# Nanobody substitutions against a Micrococcales UGSC family (seleno)protein

Target sequence: MTAGILDPTISRSSTITTSDTRGTTIGTGTAPTGSPRVPELAGLRVGLLENTKRHAAEVLDAVGAALVEQQAEQPAGRRPIELVRLTKQNFAMPLEGELVERVVRDCDVVVIGVGDCGSCSAAAVADGIALEARGLPVAVVCTEAFDVTSRAMARLKGQSGFPYLLMPHPIANLTPDGIAERGRDLAARIGAHLTGAAA

Starting nanobody sequence: QVQLQESGGGLVQPGGSLRLSCAASGTTIRRNRMGWYRQAPGKERELVASIMAEGYTYYAESVEGRFTISRDNVKNTLYLQMNSLKPEDTAMYYCRDLTTDSWGQGTQVTVSS

Computed backbone of the complex, before any changes:
């Protein structure tokens, strides 16, 4: 038996397939990493972490509104979803330590977006990986045009299978109706992703 | 400074039971995301069970139905009740506070005849 020594304080890379979010392991290059999903969003604080890109806050607000609306279709007596709005200071840089701790403290799950450029899509993925390592289920939203940079960052962080969501590009030119439509479309996929359910 | 101290490991026969404890200081675990991890010889560390801020629990498939995670907010202590133990449950078990990103030093569980 050749024993590798795993330092409990060091997160090791692993690979997540599109359907493999159930167990989290620490290791080299093969196992999923995300945190366990929640069974439902009812009663949870849902972070909306926008990155200051044009319309990013509005898209995430539309997602939040749609998630709240979806909960209204549930039996009475469920506790309400609480939306927690957060803004990055710099879309091209990783979350700063103070903001990371704020997110981890104040949110039960987080939606990060929108990665609609090379640096911001890479940063969004890196932020998602960092927050997932703190036990926070995260949905990272990037646009289709930046799938390559998003995958590249996941690979650089040793999590080539890190699941992020893609929405149509661009978002900067969306009308209010277009934003609302994107929010509704995303909310079902985000809800399924955070809960491990089929949309 | 957050400190996590595991206890309750030991040697037990197959089919036996153990209860692991993780006493926390320097933080209040009531709403923290807490987890038990294990590492068997020659294998990678894996999440065994976790409890989320709202009390939702998760179990790895290999232990579901046999293990129960819980916490006592008065004693500020996380527990793992392990029943119907099997030789493949032999591992070093670690407590982790994912909210503060803190780990315990681990407690050994050995299931052997």
């Amino acid at each position: 038996m050749t024993a590798g020594i795993l330092d409990p304080t060091i997160s090791r890379s692993s690979t997540i397939t599109t359907s493999d979010t159930r167990g989290t392991t620490i290791g080299t290059g093969t196992a999923p990493t995300g945190s366990p999903r929640v069974p439902e969003l009812a009663g949870l604080r849902v972070g909306l972490l926008e990155n200051t890109k044009r319309h990013a806050a509005e898209v995430l607000d539309a997602v939040g509104a749609a998630l709240v609306e979806q909960q209204a279709e549930q039996p009475a007596g469920r506790r309400p979803i609480e939306l927690v709005r957060l803004t990055k200071q710099n879309f091209a840089m990783p979350l700063e330590g103070e903001l990371v701790e704020r997110v981890v403290r104040d949110c039960d799950v987080v939606v990060i977006g929108v990665g609609d450029c090379g640096s911001c899509s890479a940063a969004a993925v890196a932020d998602g990986i960092a927050l997932e390592a703190r036990g926070l289920p995260v949905a990272v939203v990037c646009t289709e045009a930046f799938d390559v940079t998003s995958r590249a960052m996941a690979r650089l962080k040793g999590q080539s299978g890190f699941p992020y969501l893609l929405m149509p590009h661009p978002i900067a030119n969306l009308t209010p109706d277009g934003i609302a439509e994107r929010g509704r479309d995303l909310a079902a996929r985000i809800g399924a992703h955070l809960t491990g359910a089929a949309a | 400074q957050v400190q996590l101290q595991e206890s309750g490991g030991g040697l037990v026969q197959p089919g036996g039971s153990l209860r692991l404890s993780c006493a926390a200081s320097g933080t209040t675990i009531r709403r923290n995301r807490m987890g038990w991890y294990r590492q068997a010889p020659g294998k990678e560390r894996e999440l065994v069970a976790s409890i989320m801020a709202e009390g939702y629990t998760y179990y790895a498939e290999s232990v579901e139905g046999r293990f129960t995670i819980s916490r006592d907010n008065v004693k500020n202590t996380l527990y793992l009740q392990m029943n119907s133990l099997k030789p493949e449950d032999t591992a070093m078990y670690y407590c982790r506070d994912l909210t503060t990103d803190s780990w315990g030093q681990g407690t050994q569980v050995t299931v052997s005849s």

The site on this UGSC family protein spans the loop from Pro36 to Gly43, the helix bearing Val104, nearby Asp108, and the stretch from Ala133 to Pro137. Nanobody numbering is sequential along the chain. All structures and binding effects here are computed rather than measured, and may be mistaken. Each design modifies the reference, the best sequence so far.

## Design 1: M52I

The binder with M52I is predicted to outbind the starting nanobody. In CDR2, Met52 packs on target Pro137, whereas the shorter, branched Ile52 only grazes Pro36, Arg37 and Val38. The pose shifts and binder Ala53 meets target Asp108, so the benefit may come from reseating the loop. This becomes the reference.

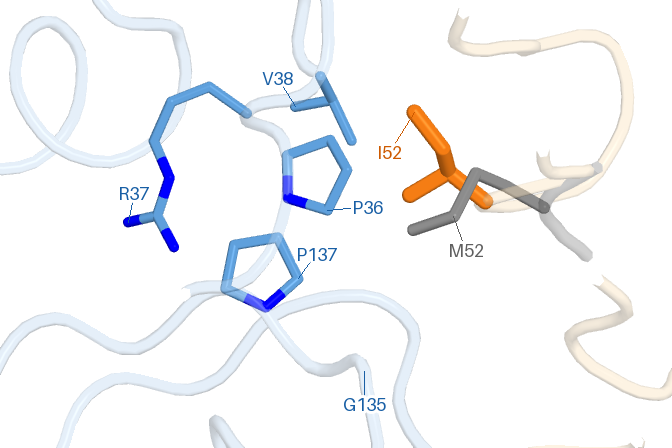
M52I near target Pro36, Arg37, Val38 and Pro137, with the old side chain gray, the new one orange and target residues blue. Only one of the repeated predictions is pictured each time, with dashes for its possible hydrogen bonds; a bond that most other predictions lack is treated as absent in the text.

## Design 2: A53D/R96L

A53D/R96L in the binder greatly weakens predicted binding, leaving no reliable pose. Ala53 rests against target Asp108, which could repel an aspartate. In CDR3, leucine cannot reproduce the side-chain hydrogen bond from Arg96 to the target's Ala133 backbone. Either could be responsible.

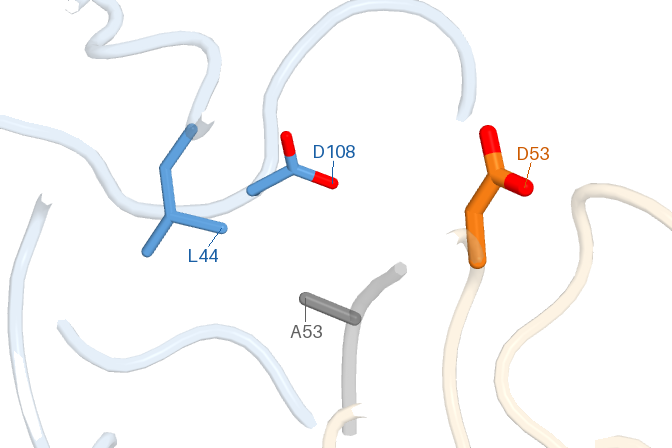
A53D laid onto the earlier pose, beside target Leu44 and Asp108.

## Design 3: E54Y/R96M

What E54Y/R96M produces is much weaker predicted binding, with no dependable placement. Binder Glu54 forms a salt bridge with target Arg79, and Arg96 bonds to the Ala133 backbone. Both replacements are uncharged, and their effects cannot be separated.

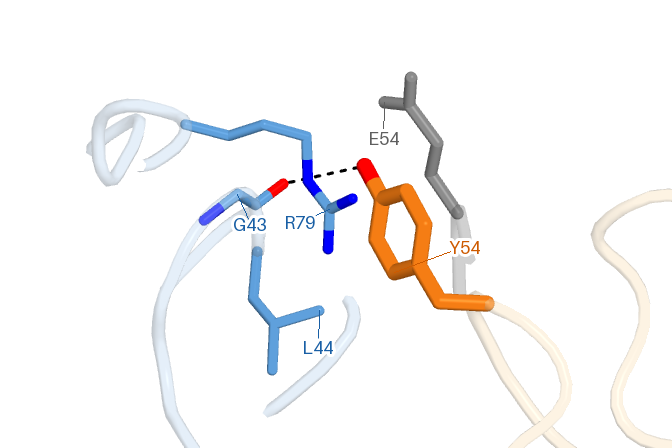
E54Y with target Gly43, Leu44 and Arg79.

## Design 4: Y56N

The Y56N variant is expected to lose much of its affinity, and its pose is unresolved. Binder Tyr56 packs on target Pro39, Glu40 and Leu44, and hydrogen-bonds to Glu40 and the Ala42 backbone. Asparagine remains polar but probably lacks the reach and surface to cover this patch.

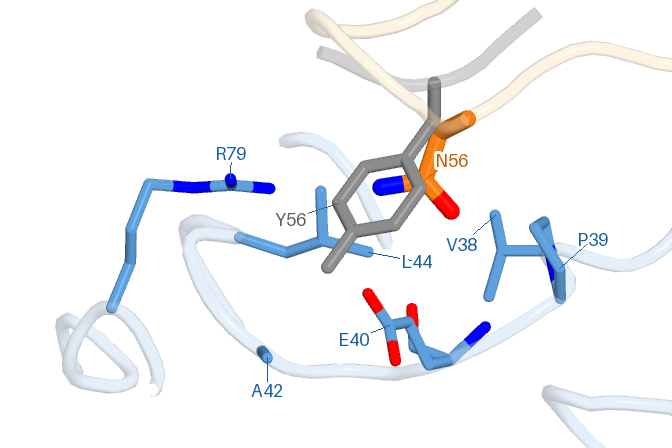
Y56N with target Pro39, Glu40, Ala42 and Leu44.

## Design 5: Y56G/L98F

There is reason to expect that Y56G/L98F makes binding far weaker, and no credible complex emerges. Glycine removes the binder's ring at 56, while phenylalanine enlarges Leu98, which lies on target Arg134 and Gly135. Given design 4, losing the ring could suffice, so this says little about Phe98.

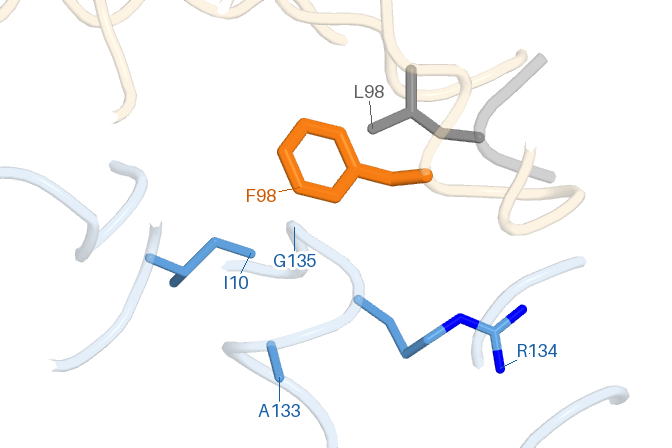
L98F beside target Ala133, Arg134 and Gly135.

## Design 6: R33E/I52L/Y58H

The binder with R33E/I52L/Y58H is predicted to fall far below the reference, without a settled pose. In CDR1, Arg33 hydrogen-bonds to the target backbone at Val104 and Arg134. Glutamate cannot donate such bonds and brings negative charge near Asp108. It is a plausible cause, though the lightly engaged Ile52 and the Tyr58 ring on target Pro36 also change.

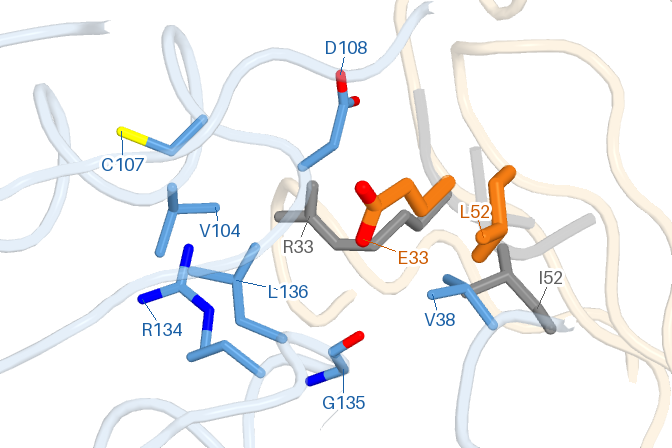
R33E and I52L laid onto the earlier pose, near target Val38, Val104, Asp108 and Arg134.

## Design 7: R33N/Y56S

R33N/Y56S in the binder sharply weakens predicted binding, and the placement becomes uncertain. Asparagine is probably too short to reach the target backbone as Arg33 does, and serine gives up the ring over Pro39 and Leu44. Neither loss is isolated.

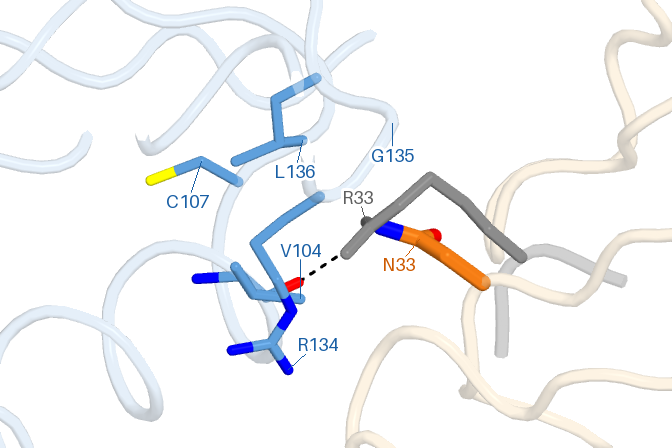
R33N with target Val104, Arg134, Gly135 and Leu136.

## Design 8: S50R

What S50R produces is weaker predicted binding. Binder Ser50 just brushes target Pro36, while Arg50 packs on it and hydrogen-bonds to Ser35. The pose shifts: binder Arg31 gains packing on target Arg45 and a salt bridge with Asp108, but Arg96 loses its bond to Ala133. The added bulk may displace the binder at a cost the new contacts cannot repay.

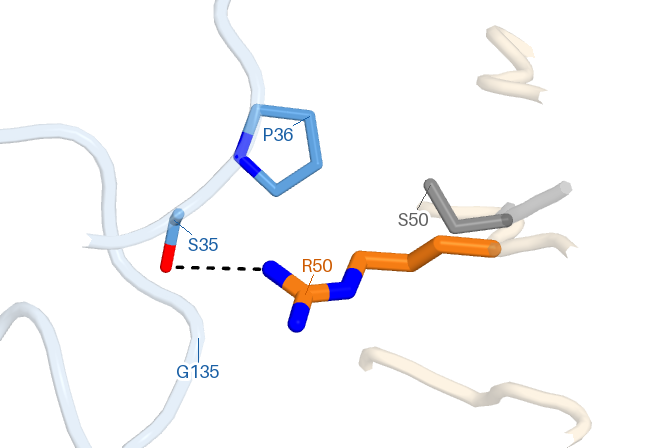
S50R beside target Ser35 and Pro36.

## Design 9: Y58Q/D101F

The Y58Q/D101F variant is expected to lose affinity heavily, with no trustworthy pose. Glutamine removes the binder's aromatic face from target Pro36, and phenylalanine puts a bulky ring where Asp101 meets Arg134. Lost packing or crowding could each explain the result.

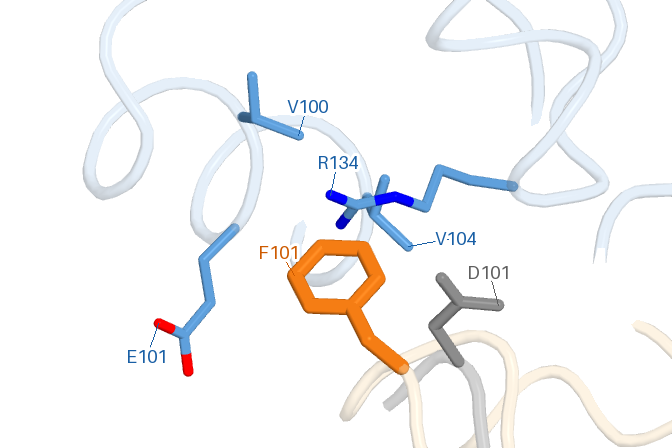
D101F near target Glu101, Val104 and Arg134.

## Design 10: A53S/G55R/T99V

There is reason to expect that A53S/G55R/T99V makes binding stronger. Binder Gly55 has no steady contact, but Arg55 reaches the target's Ala42 backbone, despite the like charge of nearby Arg79. Val99 keeps threonine's packing on Val104 and backbone bond to Arg134, and adds packing on Arg105. Ser53 touches Asp108 more lightly than alanine does.

In the shifted pose, binder Arg33 loses its bonds to Val104 and Arg134, and Arg96 approaches target Arg134. The gains apparently outweigh these costs, and all three substitutions enter the reference.

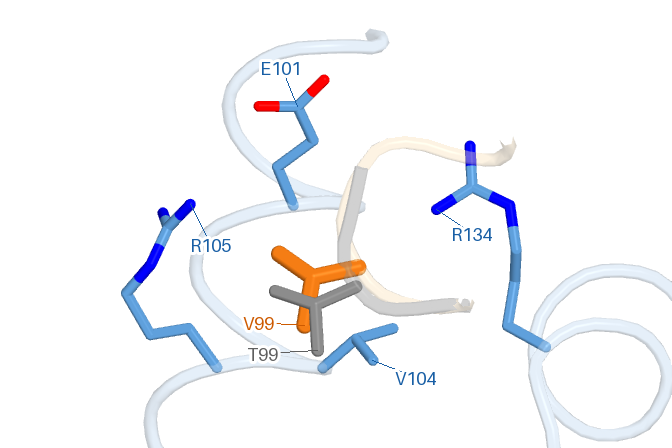
T99V with the old binder laid onto the new pose, beside target Val104, Arg105 and Arg134.

## Design 11: D101N

The binder with D101N is predicted to roughly match the reference. Asn101 still packs on target Arg134 in a shifted pose, but loses aspartate's salt bridge, suggesting that this charge pair contributes little. Asp101 stays.

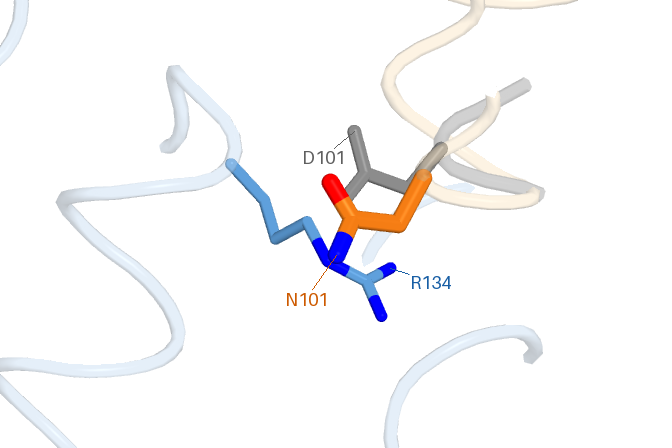
D101N beside target Arg134.

## Design 12: V99T

V99T in the binder weakens predicted binding. Restoring threonine preserves the contacts with target Val104 and Arg134 but drops Arg105. As the pose moves, binder Arg33 trades its backbone partner Gly135 for Cys107, and Arg55 releases Ala42. This reversal supports a role for valine in design 10, probably because a methyl suits this helix face better than a hydroxyl.

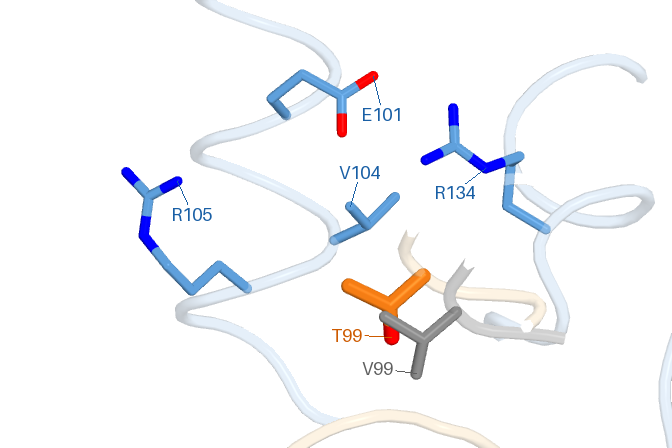
V99T with target Val104, Arg105 and Arg134.

## Design 13: N32S/S50N/D101T

What N32S/S50N/D101T produces is far weaker predicted binding and an undetermined pose. In the reference, binder Asn32 has no steady contact, Ser50 skims target Pro36, and Asp101 pairs with Arg134 through a charge that design 11 suggests is dispensable. These contacts do not explain so large a drop.

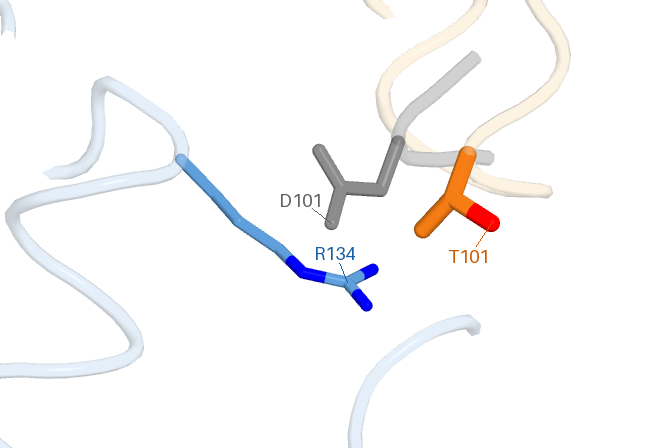
D101T beside target Arg134.

## Design 14: Y56F/L98Y

The Y56F/L98Y variant is expected to gain affinity. Binder Phe56 gives up tyrosine's hydrogen bond to target Glu40, but its packing extends from Pro39 to Glu40 and Leu44. Tyr98 retains leucine's backbone bond and packing with Arg134 and adds Gly135. The pose shifts, bringing binder Ser53 against Asp108. Broader packing may explain the gain, though neither substitution is tested alone. Both join the reference.

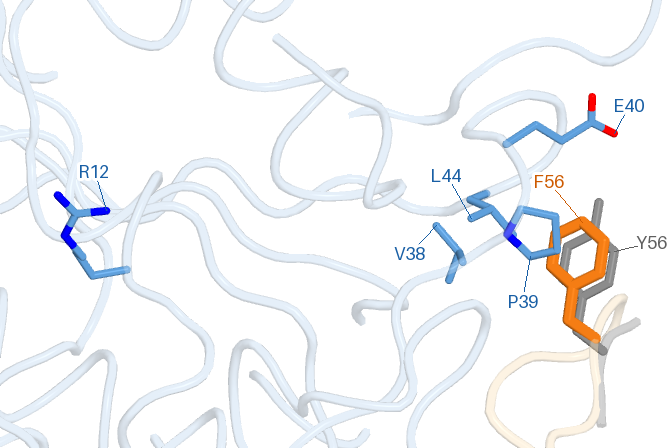
Y56F with target Pro39, Glu40 and Leu44.

## Design 15: R33H/R55Y

There is reason to expect that R33H/R55Y makes binding much weaker, with no convincing pose. Binder Arg33 now bonds to the target backbone at Asp108 and Gly135, while Arg55 forms a salt bridge with Glu40 and bonds to the Ala42 backbone. Neither ring offers arginine's flexible reach or dependable positive charge.

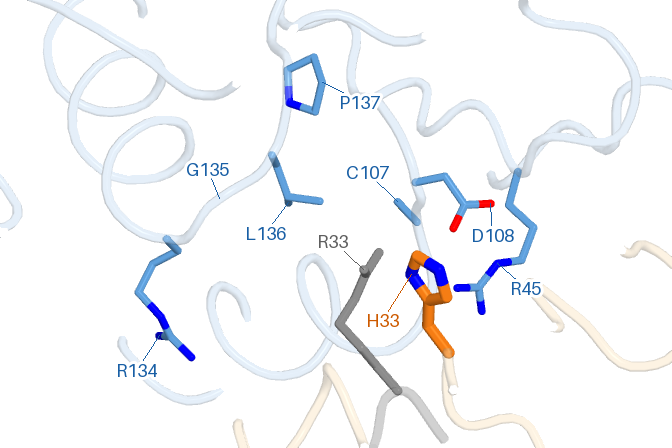
R33H near target Asp108, Gly135 and Leu136.

## Design 16: R55Y/R96L/Y98F

The binder with R55Y/R96L/Y98F is predicted to underperform the reference by a wide margin. Tyr55 packs on target Arg12, Gly43 and Arg79 but loses the polar links to Glu40 and Ala42. Leu96 has no steady contact, while Phe98 keeps tyrosine's contacts. The pose shifts and binder Arg33 stops packing on Gly135. The lost arginine interactions seem the likeliest cause.

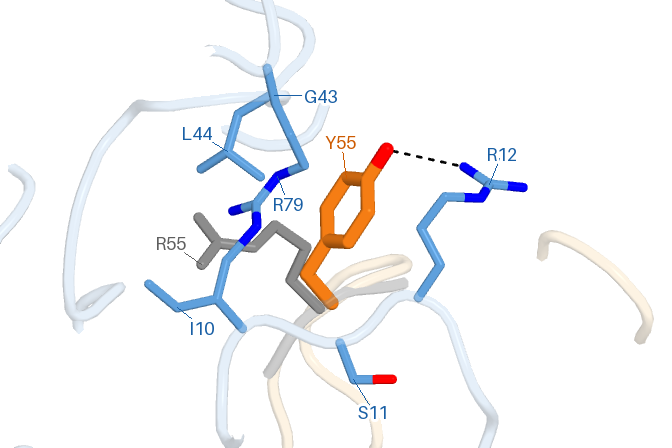
R55Y with the old binder laid onto the new pose, near target Arg12, Gly43 and Arg79.

## Final sequence and target preferences

Design 14 is the best overall, carrying M52I/A53S/G55R/Y56F/L98Y/T99V. Its interface is confidently modelled, and its predicted binding is far stronger than that of the starting nanobody.

Final sequence: QVQLQESGGGLVQPGGSLRLSCAASGTTIRRNRMGWYRQAPGKERELVASIISERFTYYAESVEGRFTISRDNVKNTLYLQMNSLKPEDTAMYYCRDYVTDSWGQGTQVTVSS

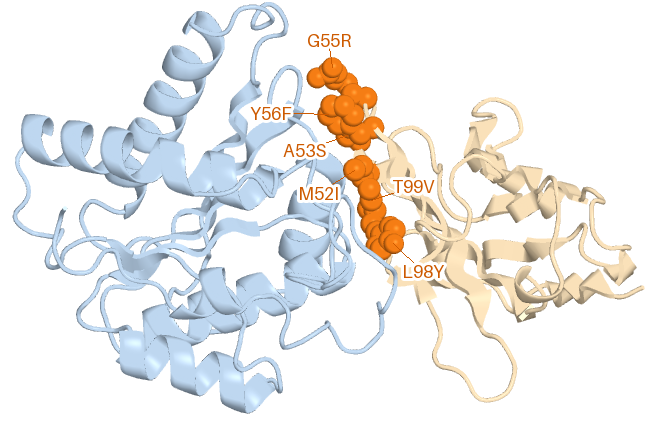
The final complex, target pale blue and binder pale orange, with side chains that differ from the start as orange spheres.

The predictions favor an aromatic ring at binder position 56 over target Pro39 and Leu44, with no apparent need for a hydroxyl. They also favor valine at 99 against Val104 and Arg105, and isoleucine over methionine at 52. Tyr98 on Arg134 and Gly135, and Tyr58 on Pro36, complete the main packing, although neither is tested alone.

Binder arginines at 33, 55 and 96 supply hydrogen bonds to the target backbone, and Arg55 also pairs with Glu40. Every design replacing one fares far worse, though always alongside other substitutions. Position 101 accepts aspartate or asparagine. The predictions argue against small residues at 56, arginine at 50 and, less certainly, an acid at 33 or 53 near target Asp108.